Student: The target is an EAL domain-containing protein from the Vibrio harveyi group. The site is mostly loops, with parts of helices and strands, and the binder is a nanobody.

Target sequence: MIANYKMQSICSPCGQFLGAEFLLDKNSTSNPVTDEKFVTLIKDYKSTIDFLNRLTNKVKNCLAFRNFFFNKKVFFNVEINHLWEEEVVSSIIKSNVVLSKYNIDLVAEITERDLDIDLAFLRSQIKILSDENVVIAADDMDLKADVRTTLAKEGLFQILKLEWDVGTHNLIKNFIDHNPRQKIVLERVEQLNDISELIYSSNIWGVQGFHFCKGIPVDI

Starting nanobody: EVQLQESGGGLVQAGGSLRLSCAASGRINGRYNMGWFRQAPGKEREFVAEIDWSDGFPYYADSVKGRFTISRDNAKNTVYLQMNSLKPEDTAVYYCAAIKNPWDDPDYWGQGTQVTVSS

Predicted starting complex, target first:
Amino acid sequence: MIANYKMQSICSPCGQFLGAEFLLDKNSTSNPVTDEKFVTLIKDYKSTIDFLNRLTNKVKNCLAFRNFFFNKKVFFNVEINHLWEEEVVSSIIKSNVVLSKYNIDLVAEITERDLDIDLAFLRSQIKILSDENVVIAADDMDLKADVRTTLAKEGLFQILKLEWDVGTHNLIKNFIDHNPRQKIVLERVEQLNDISELIYSSNIWGVQGFHFCKGIPVDI
Amino acid sequence: EVQLQESGGGLVQAGGSLRLSCAASGRINGRYNMGWFRQAPGKEREFVAEIDWSDGFPYYADSVKGRFTISRDNAKNTVYLQMNSLKPEDTAVYYCAAIKNPWDDPDYWGQGTQVTVSS
Repeated sequence: MIANYKMQSICSPCGQFLGAEFLLDKNSTSNPVTDEKFVTLIKDYKSTIDFLNRLTNKVKNCLAFRNFFFNKKVFFNVEINHLWEEEVVSSIIKSNVVLSKYNIDLVAEITERDLDIDLAFLRSQIKILSDENVVIAADDMDLKADVRTTLAKEGLFQILKLEWDVGTHNLIKNFIDHNPRQKIVLERVEQLNDISELIYSSNIWGVQGFHFCKGIPVDI
Repeated sequence: EVQLQESGGGLVQAGGSLRLSCAASGRINGRYNMGWFRQAPGKEREFVAEIDWSDGFPYYADSVKGRFTISRDNAKNTVYLQMNSLKPEDTAVYYCAAIKNPWDDPDYWGQGTQVTVSS
């Protein structure tokens, strides 16, 4: 089964396009998949390798794609347990080299799926990637209880993605105020007015969840 | 090894402007931010501004927001600090720095350049 992808824009607080997060598209009209098959695809590390191969091929062969992402970031998700696979790590590094030649930043977004996390393993794999200049993001970071906070303090996550809502507003503001040198993406922001206090003179690099920023099918 | 050379310091009247430059020599390995710290007499060294070398995103201390602008020229390996609306409390030795981890002390420092803002 050939996976289909969609992209979700990341914009600056003032609305400038900064890049996109690429996601598996369950509801593709050309190749819809069942819920069970979708979960299987997400958990299979070969889906990540397939994505990276198709992304790099698109970058090499499509001028319009290169122009759209010139000096922009492409985010993709990788699960912590997929980093055990040497083929995954090598595929990320090779893809980063290709994209960098065209001034496109590849960002490996590390996700957590309710598993025990071996921090020493994660640190070692992130350092392998960082030594090859791969940008690393932490997805859905929980400021209260995330074991990855130790790795963030070591500087292993160039970008932290934080989910915003009314209940997390003050926690996020306190974090931003105390960590003015950490690059932040706020997620699930539907209206910029909701975060006006946070974005004024702050380290908020990007925002996701704008009403106009829905998952858009992308042919790669 | 990275070596950092500052220039552009001097004496200026309050309300005036100065532009600091910092040229980096040697290879900057991996991902670094470049930035400026300052140390006033009798005080600890404090963060002023830094810029992500790869995408140009700037960060500022609250005390300088709106008055100082950091920028970079990748071709010249140079970072700049444009300082406007200078106040006597901006008087300090300004140090260029290369920073791998924004949560730690910078990895490399320049020699410093004196900025003096007179009343």

Tutor: Every structure and binding outcome here is a computer prediction, with nothing measured. Numbering runs sequentially along each chain, without an antibody scheme. All swaps are in the binder, and each mutant is compared with the incumbent, the best design so far.

Student: Real talk, is Ile99Leu with Asn101His bad news for binding?

Tutor: No, the predicted news is neutral, and the incumbent stays. In CDR3, either side chain at 99 only grazes target Arg181. Asn101 hydrogen-bonds to the backbone of target Glu154, while histidine merely brushes target Ser130 and Gln158, so that bond seems dispensable.

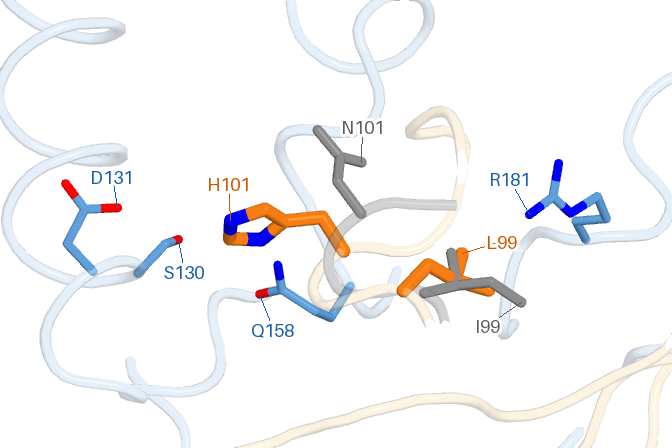
Ile99Leu and Asn101His near target Ser130, Gln158 and Arg181, with the old binder laid onto the new pose, old side chains gray, new ones orange and target residues blue. Dashes in these pictures mark polar contacts in a single prediction; only those that persist from model to model count as bonds in the text.

Student: Judge the Glu50Gln, Tyr59Glu mutant: does binding drop?

Tutor: Yes, predicted binding drops sharply. In CDR2, Glu50 forms a salt bridge with target Arg181, which neutral glutamine replaces with a hydrogen bond to its backbone. Tyr59 lies against target Arg181, Lys183 and Asn203, but glutamate keeps only Asn203. Losing either the charge pair or the ring could be responsible.

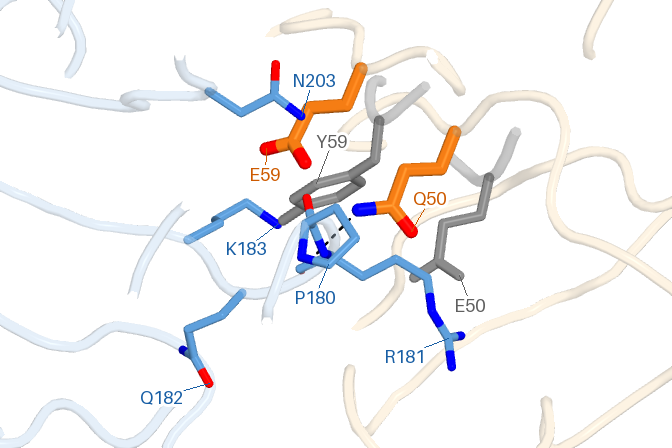
Glu50Gln and Tyr59Glu beside target Arg181, Lys183 and Asn203.

Student: Is Asp52Tyr with Phe57His an upgrade?

Tutor: No, a large predicted downgrade. In the incumbent's CDR2, Asp52 pairs with target Lys183, and Phe57 nestles against target Lys183, Asn203, Ile204 and Trp205. The mutant cannot be placed reliably, so its contacts are unknown, but it gives up both a negative charge and a hydrophobic ring.

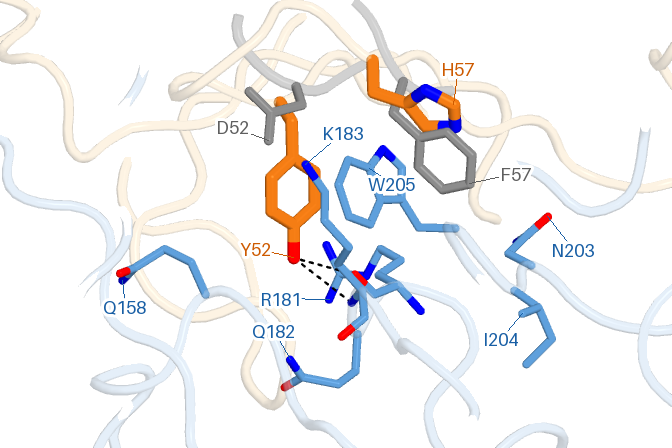
Asp52Tyr and Phe57His with target Lys183, Asn203, Ile204 and Trp205.

Student: Is the interaction likely to be reinforced by Pro102Asp with Asp104Tyr?

Tutor: No, it is predicted to stay much as it is, so neither swap is kept. Pro102 in CDR3 touches target Arg181 and hydrogen-bonds to it through the backbone, whereas aspartate just skims target Glu154. Tyr104 takes up such a bond and covers target Glu154, Gly155 and Arg181, where Asp104 had little contact. Gain and loss may cancel.

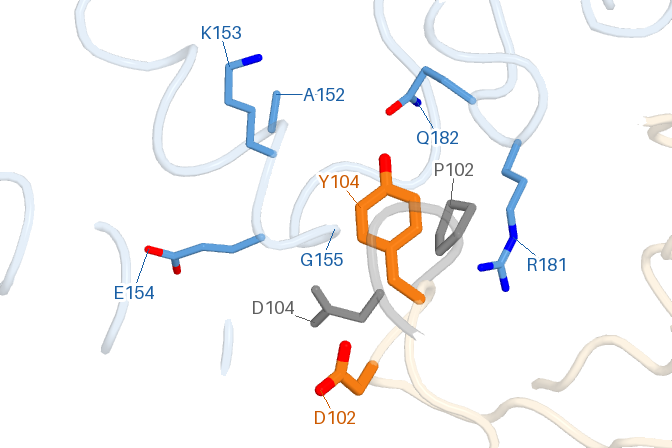
Pro102Asp and Asp104Tyr near target Glu154, Gly155 and Arg181.

Student: Evaluate the effect of Phe57Val with Pro102Glu on affinity.

Tutor: Predicted affinity decreases greatly, and no trustworthy pose emerges. Valine is probably too short to replace the Phe57 ring between target Lys183 and Trp205, though glutamate could also disturb Pro102's contact with target Arg181.

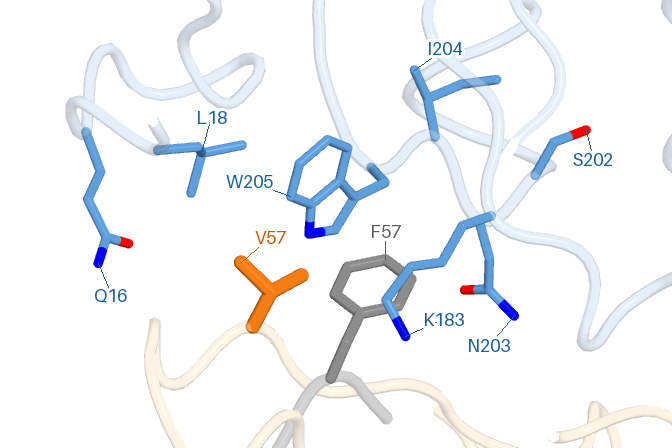
Phe57Val with target Lys183, Asn203, Ile204 and Trp205.

Student: True or false: Asp52Phe with Asp55Asn strengthens binding.

Tutor: False; modelled binding gets far weaker, and the binder's placement is uncertain. Both CDR2 aspartates form salt bridges with target Lys183, and Asp55 also reaches target Lys73. Neutral replacements presumably leave those lysines without partners.

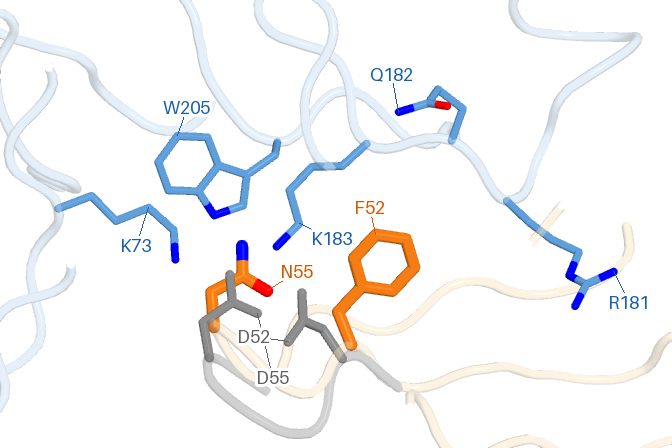
Asp52Phe and Asp55Asn, laid onto the earlier design's pose, near target Lys73 and Lys183.

Student: Real talk, is Pro102Trp with Trp103His bad news?

Tutor: No, good news: predicted binding rises, and this becomes the incumbent. Trp102 keeps the backbone hydrogen bond to target Arg181 and extends the packing to target Gly155 and Gln182. His103 rests only on target Glu154, giving up Trp103's contacts with target Ala152, Lys153, Phe175, Asn179 and Gln182. The large ring may be better placed at 102, but the swaps come together, so neither gets sole credit.

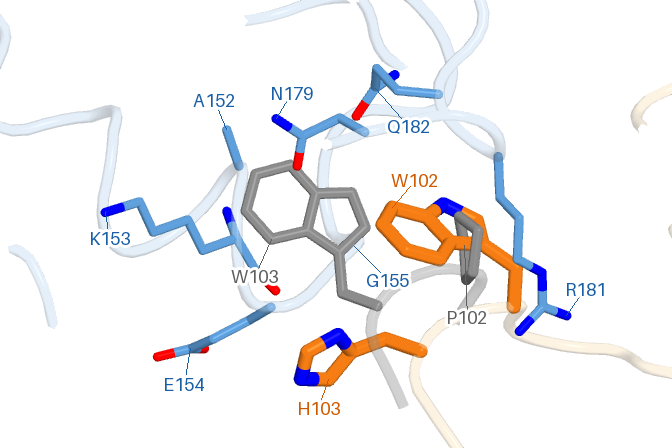
Pro102Trp and Trp103His near target Glu154, Gly155, Arg181 and Gln182.

Student: Judge Phe57Trp with Tyr59Trp: does binding drop?

Tutor: Yes, it drops steeply in the prediction. Trp57 retains target Lys183 and Trp205 and hydrogen-bonds to the backbone of target Ser202, but loses Phe57's packing against target Asn203 and Ile204. Trp59 also lets go of target Asn203. The bigger rings seem to fit this loop less closely.

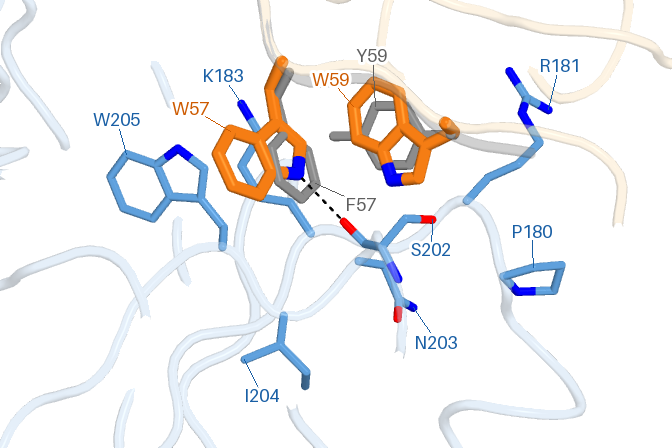
Phe57Trp and Tyr59Trp beside target Lys183, Ser202, Asn203 and Trp205.

Student: Is Arg31Lys with Ser54Tyr an upgrade?

Tutor: No, a big computed downgrade. In the incumbent's CDR1, Arg31 forms a salt bridge with target Asp105 and lies along target Asn133 and Val135; lysine keeps only Asn133. In CDR2, Ser54 has little contact, while tyrosine meets target Lys73, Val135 and Gln158 and hydrogen-bonds to target Lys183. Those additions may not repay the arginine's loss, or the ring may itself intrude.

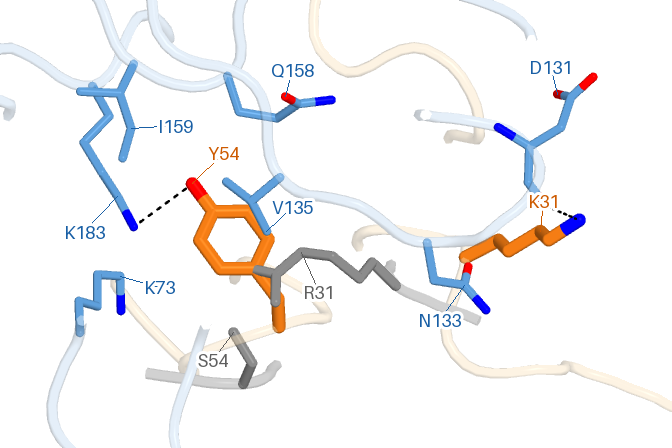
Arg31Lys and Ser54Tyr near target Lys73, Asn133, Val135 and Lys183.

Student: Is the interaction likely to be reinforced by Tyr59Trp with Trp102Gln?

Tutor: No, it is predicted to be badly undermined. Trp59 again misses target Asn203. Gln102 still hydrogen-bonds to target Arg181 but lacks tryptophan's contact with target Gly155 and Gln182. Both swaps reduce packing, which may explain the fall.

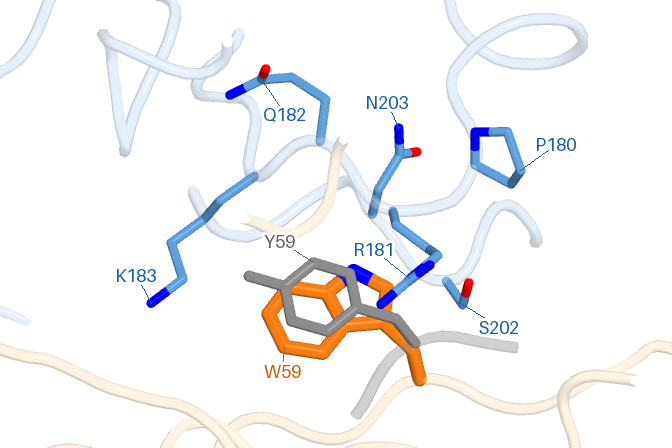
Tyr59Trp beside target Arg181, Lys183 and Asn203.

Student: Evaluate the effect of Tyr59Phe with His103Trp on affinity.

Tutor: Predicted affinity decreases, though less drastically. Phe59 touches the same target residues as tyrosine, and Trp103 adds target Gly155 to histidine's contact with target Glu154. The contacts don't explain this loss; the missing hydroxyl and the added bulk are both candidates.

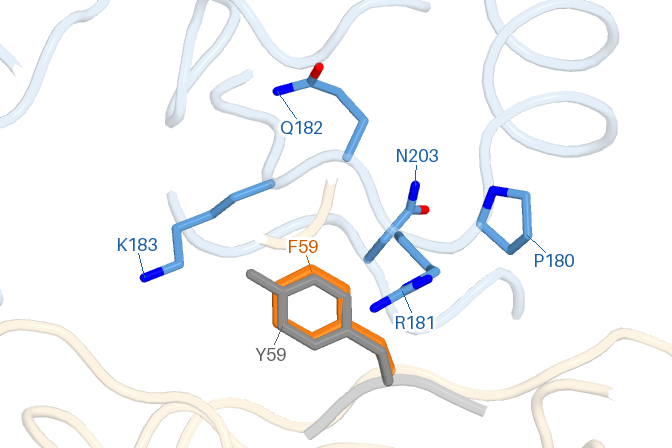
Tyr59Phe beside target Arg181, Lys183 and Asn203.

Student: True or false: Arg31Lys with Phe57Val strengthens binding.

Tutor: False; computed binding gets much weaker, and the binder shifts. Lys31 keeps the salt bridge to target Asp105 this time, but of Phe57's partners, valine retains only target Trp205. Binder Asp55 also loses its bridge to target Lys183. That suggests the ring helps seat CDR2, although the lysine could contribute to the shift.

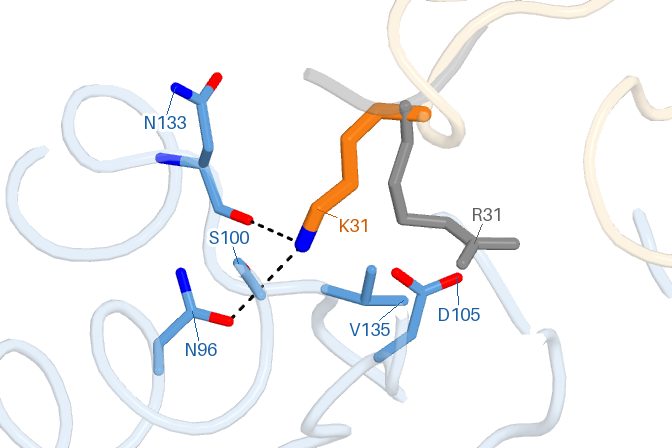
Arg31Lys near target Asn96, Asp105 and Asn133, with the old binder laid onto the new pose.

Student: Real talk, is Tyr59His with Trp102Val bad news?

Tutor: Yes, predicted binding suffers heavily, and the pose moves. His59 stays on target Arg181 but trades target Lys183 and Asn203 for Pro180. Val102 preserves the backbone bond to target Arg181 without reaching target Gly155 or Gln182. The smaller side chains probably leave too much surface uncovered.

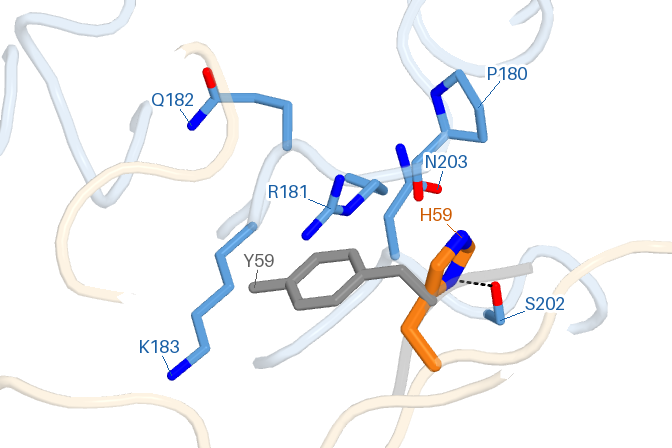
Tyr59His near target Pro180, Arg181 and Lys183.

Student: Judge Glu50Arg with Asp55Glu: does binding drop?

Tutor: Yes, predicted binding plunges, with no dependable pose. Arg50 puts a positive charge where Glu50 pairs with target Arg181, so repulsion is plausible. Glu55 keeps aspartate's charge, but its extra length might misalign the bridges to target Lys73 and Lys183.

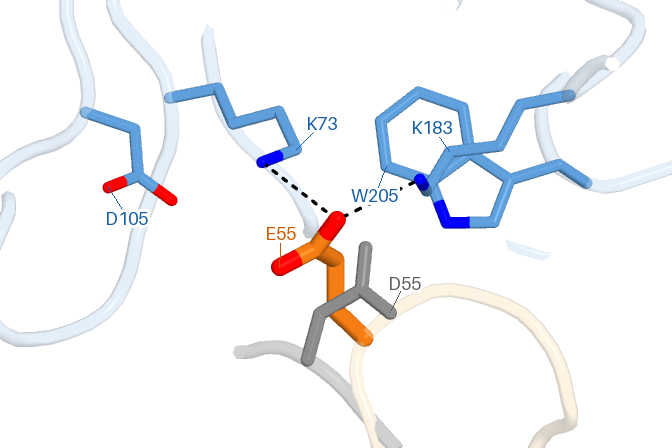
Asp55Glu with target Lys73, Lys183 and Trp205.

Student: Is Arg31Thr with Trp102Pro an upgrade?

Tutor: No, a severe predicted downgrade. Thr31 touches only target Val135, losing arginine's bridge to target Asp105 and its contact with target Asn133. Proline, back at 102, now only grazes target Gly155 and Arg181, without the backbone bond. CDR1 and CDR3 both appear to loosen.

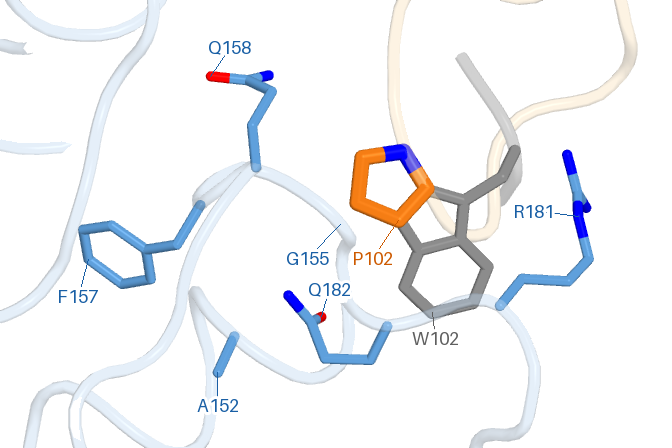
Trp102Pro near target Gly155, Gln158 and Arg181.

Student: Is the interaction likely to be reinforced by Gly30Arg with His103Tyr?

Tutor: Yes, the prediction has it reinforced, making this the incumbent. Gly30 in CDR1 scarcely reaches target Asn133, whereas arginine forms a salt bridge with target Asp105, hydrogen-bonds to target Asn71 and lies against target Asn103. Binder Arg31 leaves that aspartate and hydrogen-bonds to target Ser130 and Gln158. In CDR3, Tyr103 adds target Lys153 to histidine's contact with target Glu154. Either loop, or both, could supply the gain.

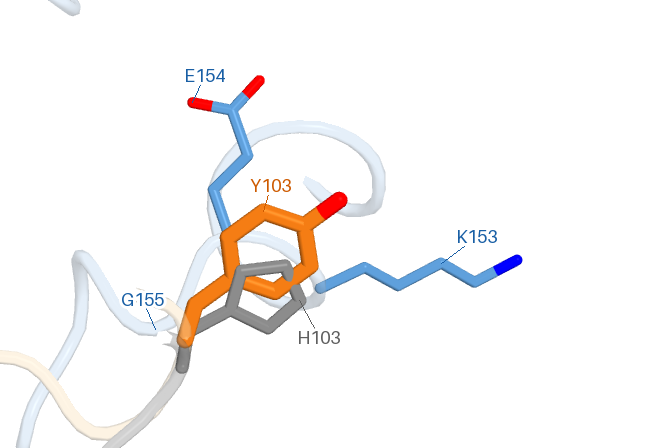
His103Tyr beside target Lys153, Glu154 and Gly155.

Student: Which design comes out best overall?

Tutor: That one, which carries Gly30Arg, Pro102Trp and Trp103Tyr relative to the start. It is predicted to bind far better than the starting nanobody, and its interface is modelled with confidence.

Final sequence: EVQLQESGGGLVQAGGSLRLSCAASGRINRRYNMGWFRQAPGKEREFVAEIDWSDGFPYYADSVKGRFTISRDNAKNTVYLQMNSLKPEDTAVYYCAAIKNWYDDPDYWGQGTQVTVSS

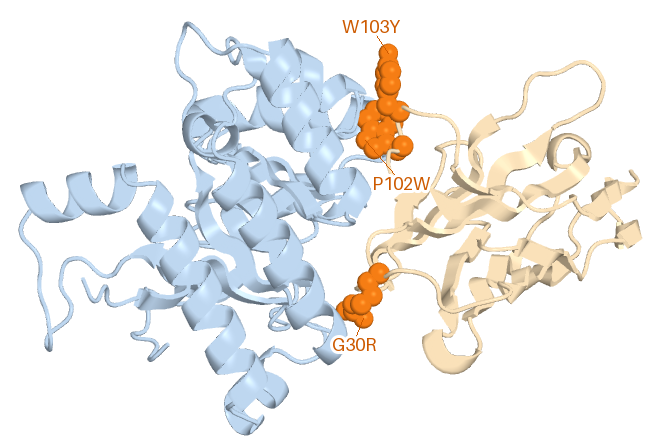
The whole final complex, with the target pale blue, the binder pale orange and side chains that differ from the start as orange spheres.

Student: What does this target want from a binder?

Tutor: The predictions favor an acidic CDR2 facing the target's positive charges: Glu50 for target Arg181, Asp52 for target Lys183, and Asp55 for target Lys73 and Lys183. Beside them, they favor Phe57 and Tyr59, whose rings cover target Lys183 and Asn203. In CDR1, they favor arginines at 30 and 31, long enough to reach target Asp105 and the polar groups of target Ser130 and Gln158. In CDR3, they favor Trp102 over target Gly155 and Arg181, with Tyr103 against target Lys153 and Glu154.

They argue against removing or reversing the CDR2 charges, replacing the rings at 57 and 59, or shortening Arg31 or Trp102. Since every mutant pairs its swaps, these preferences at single positions remain inferences.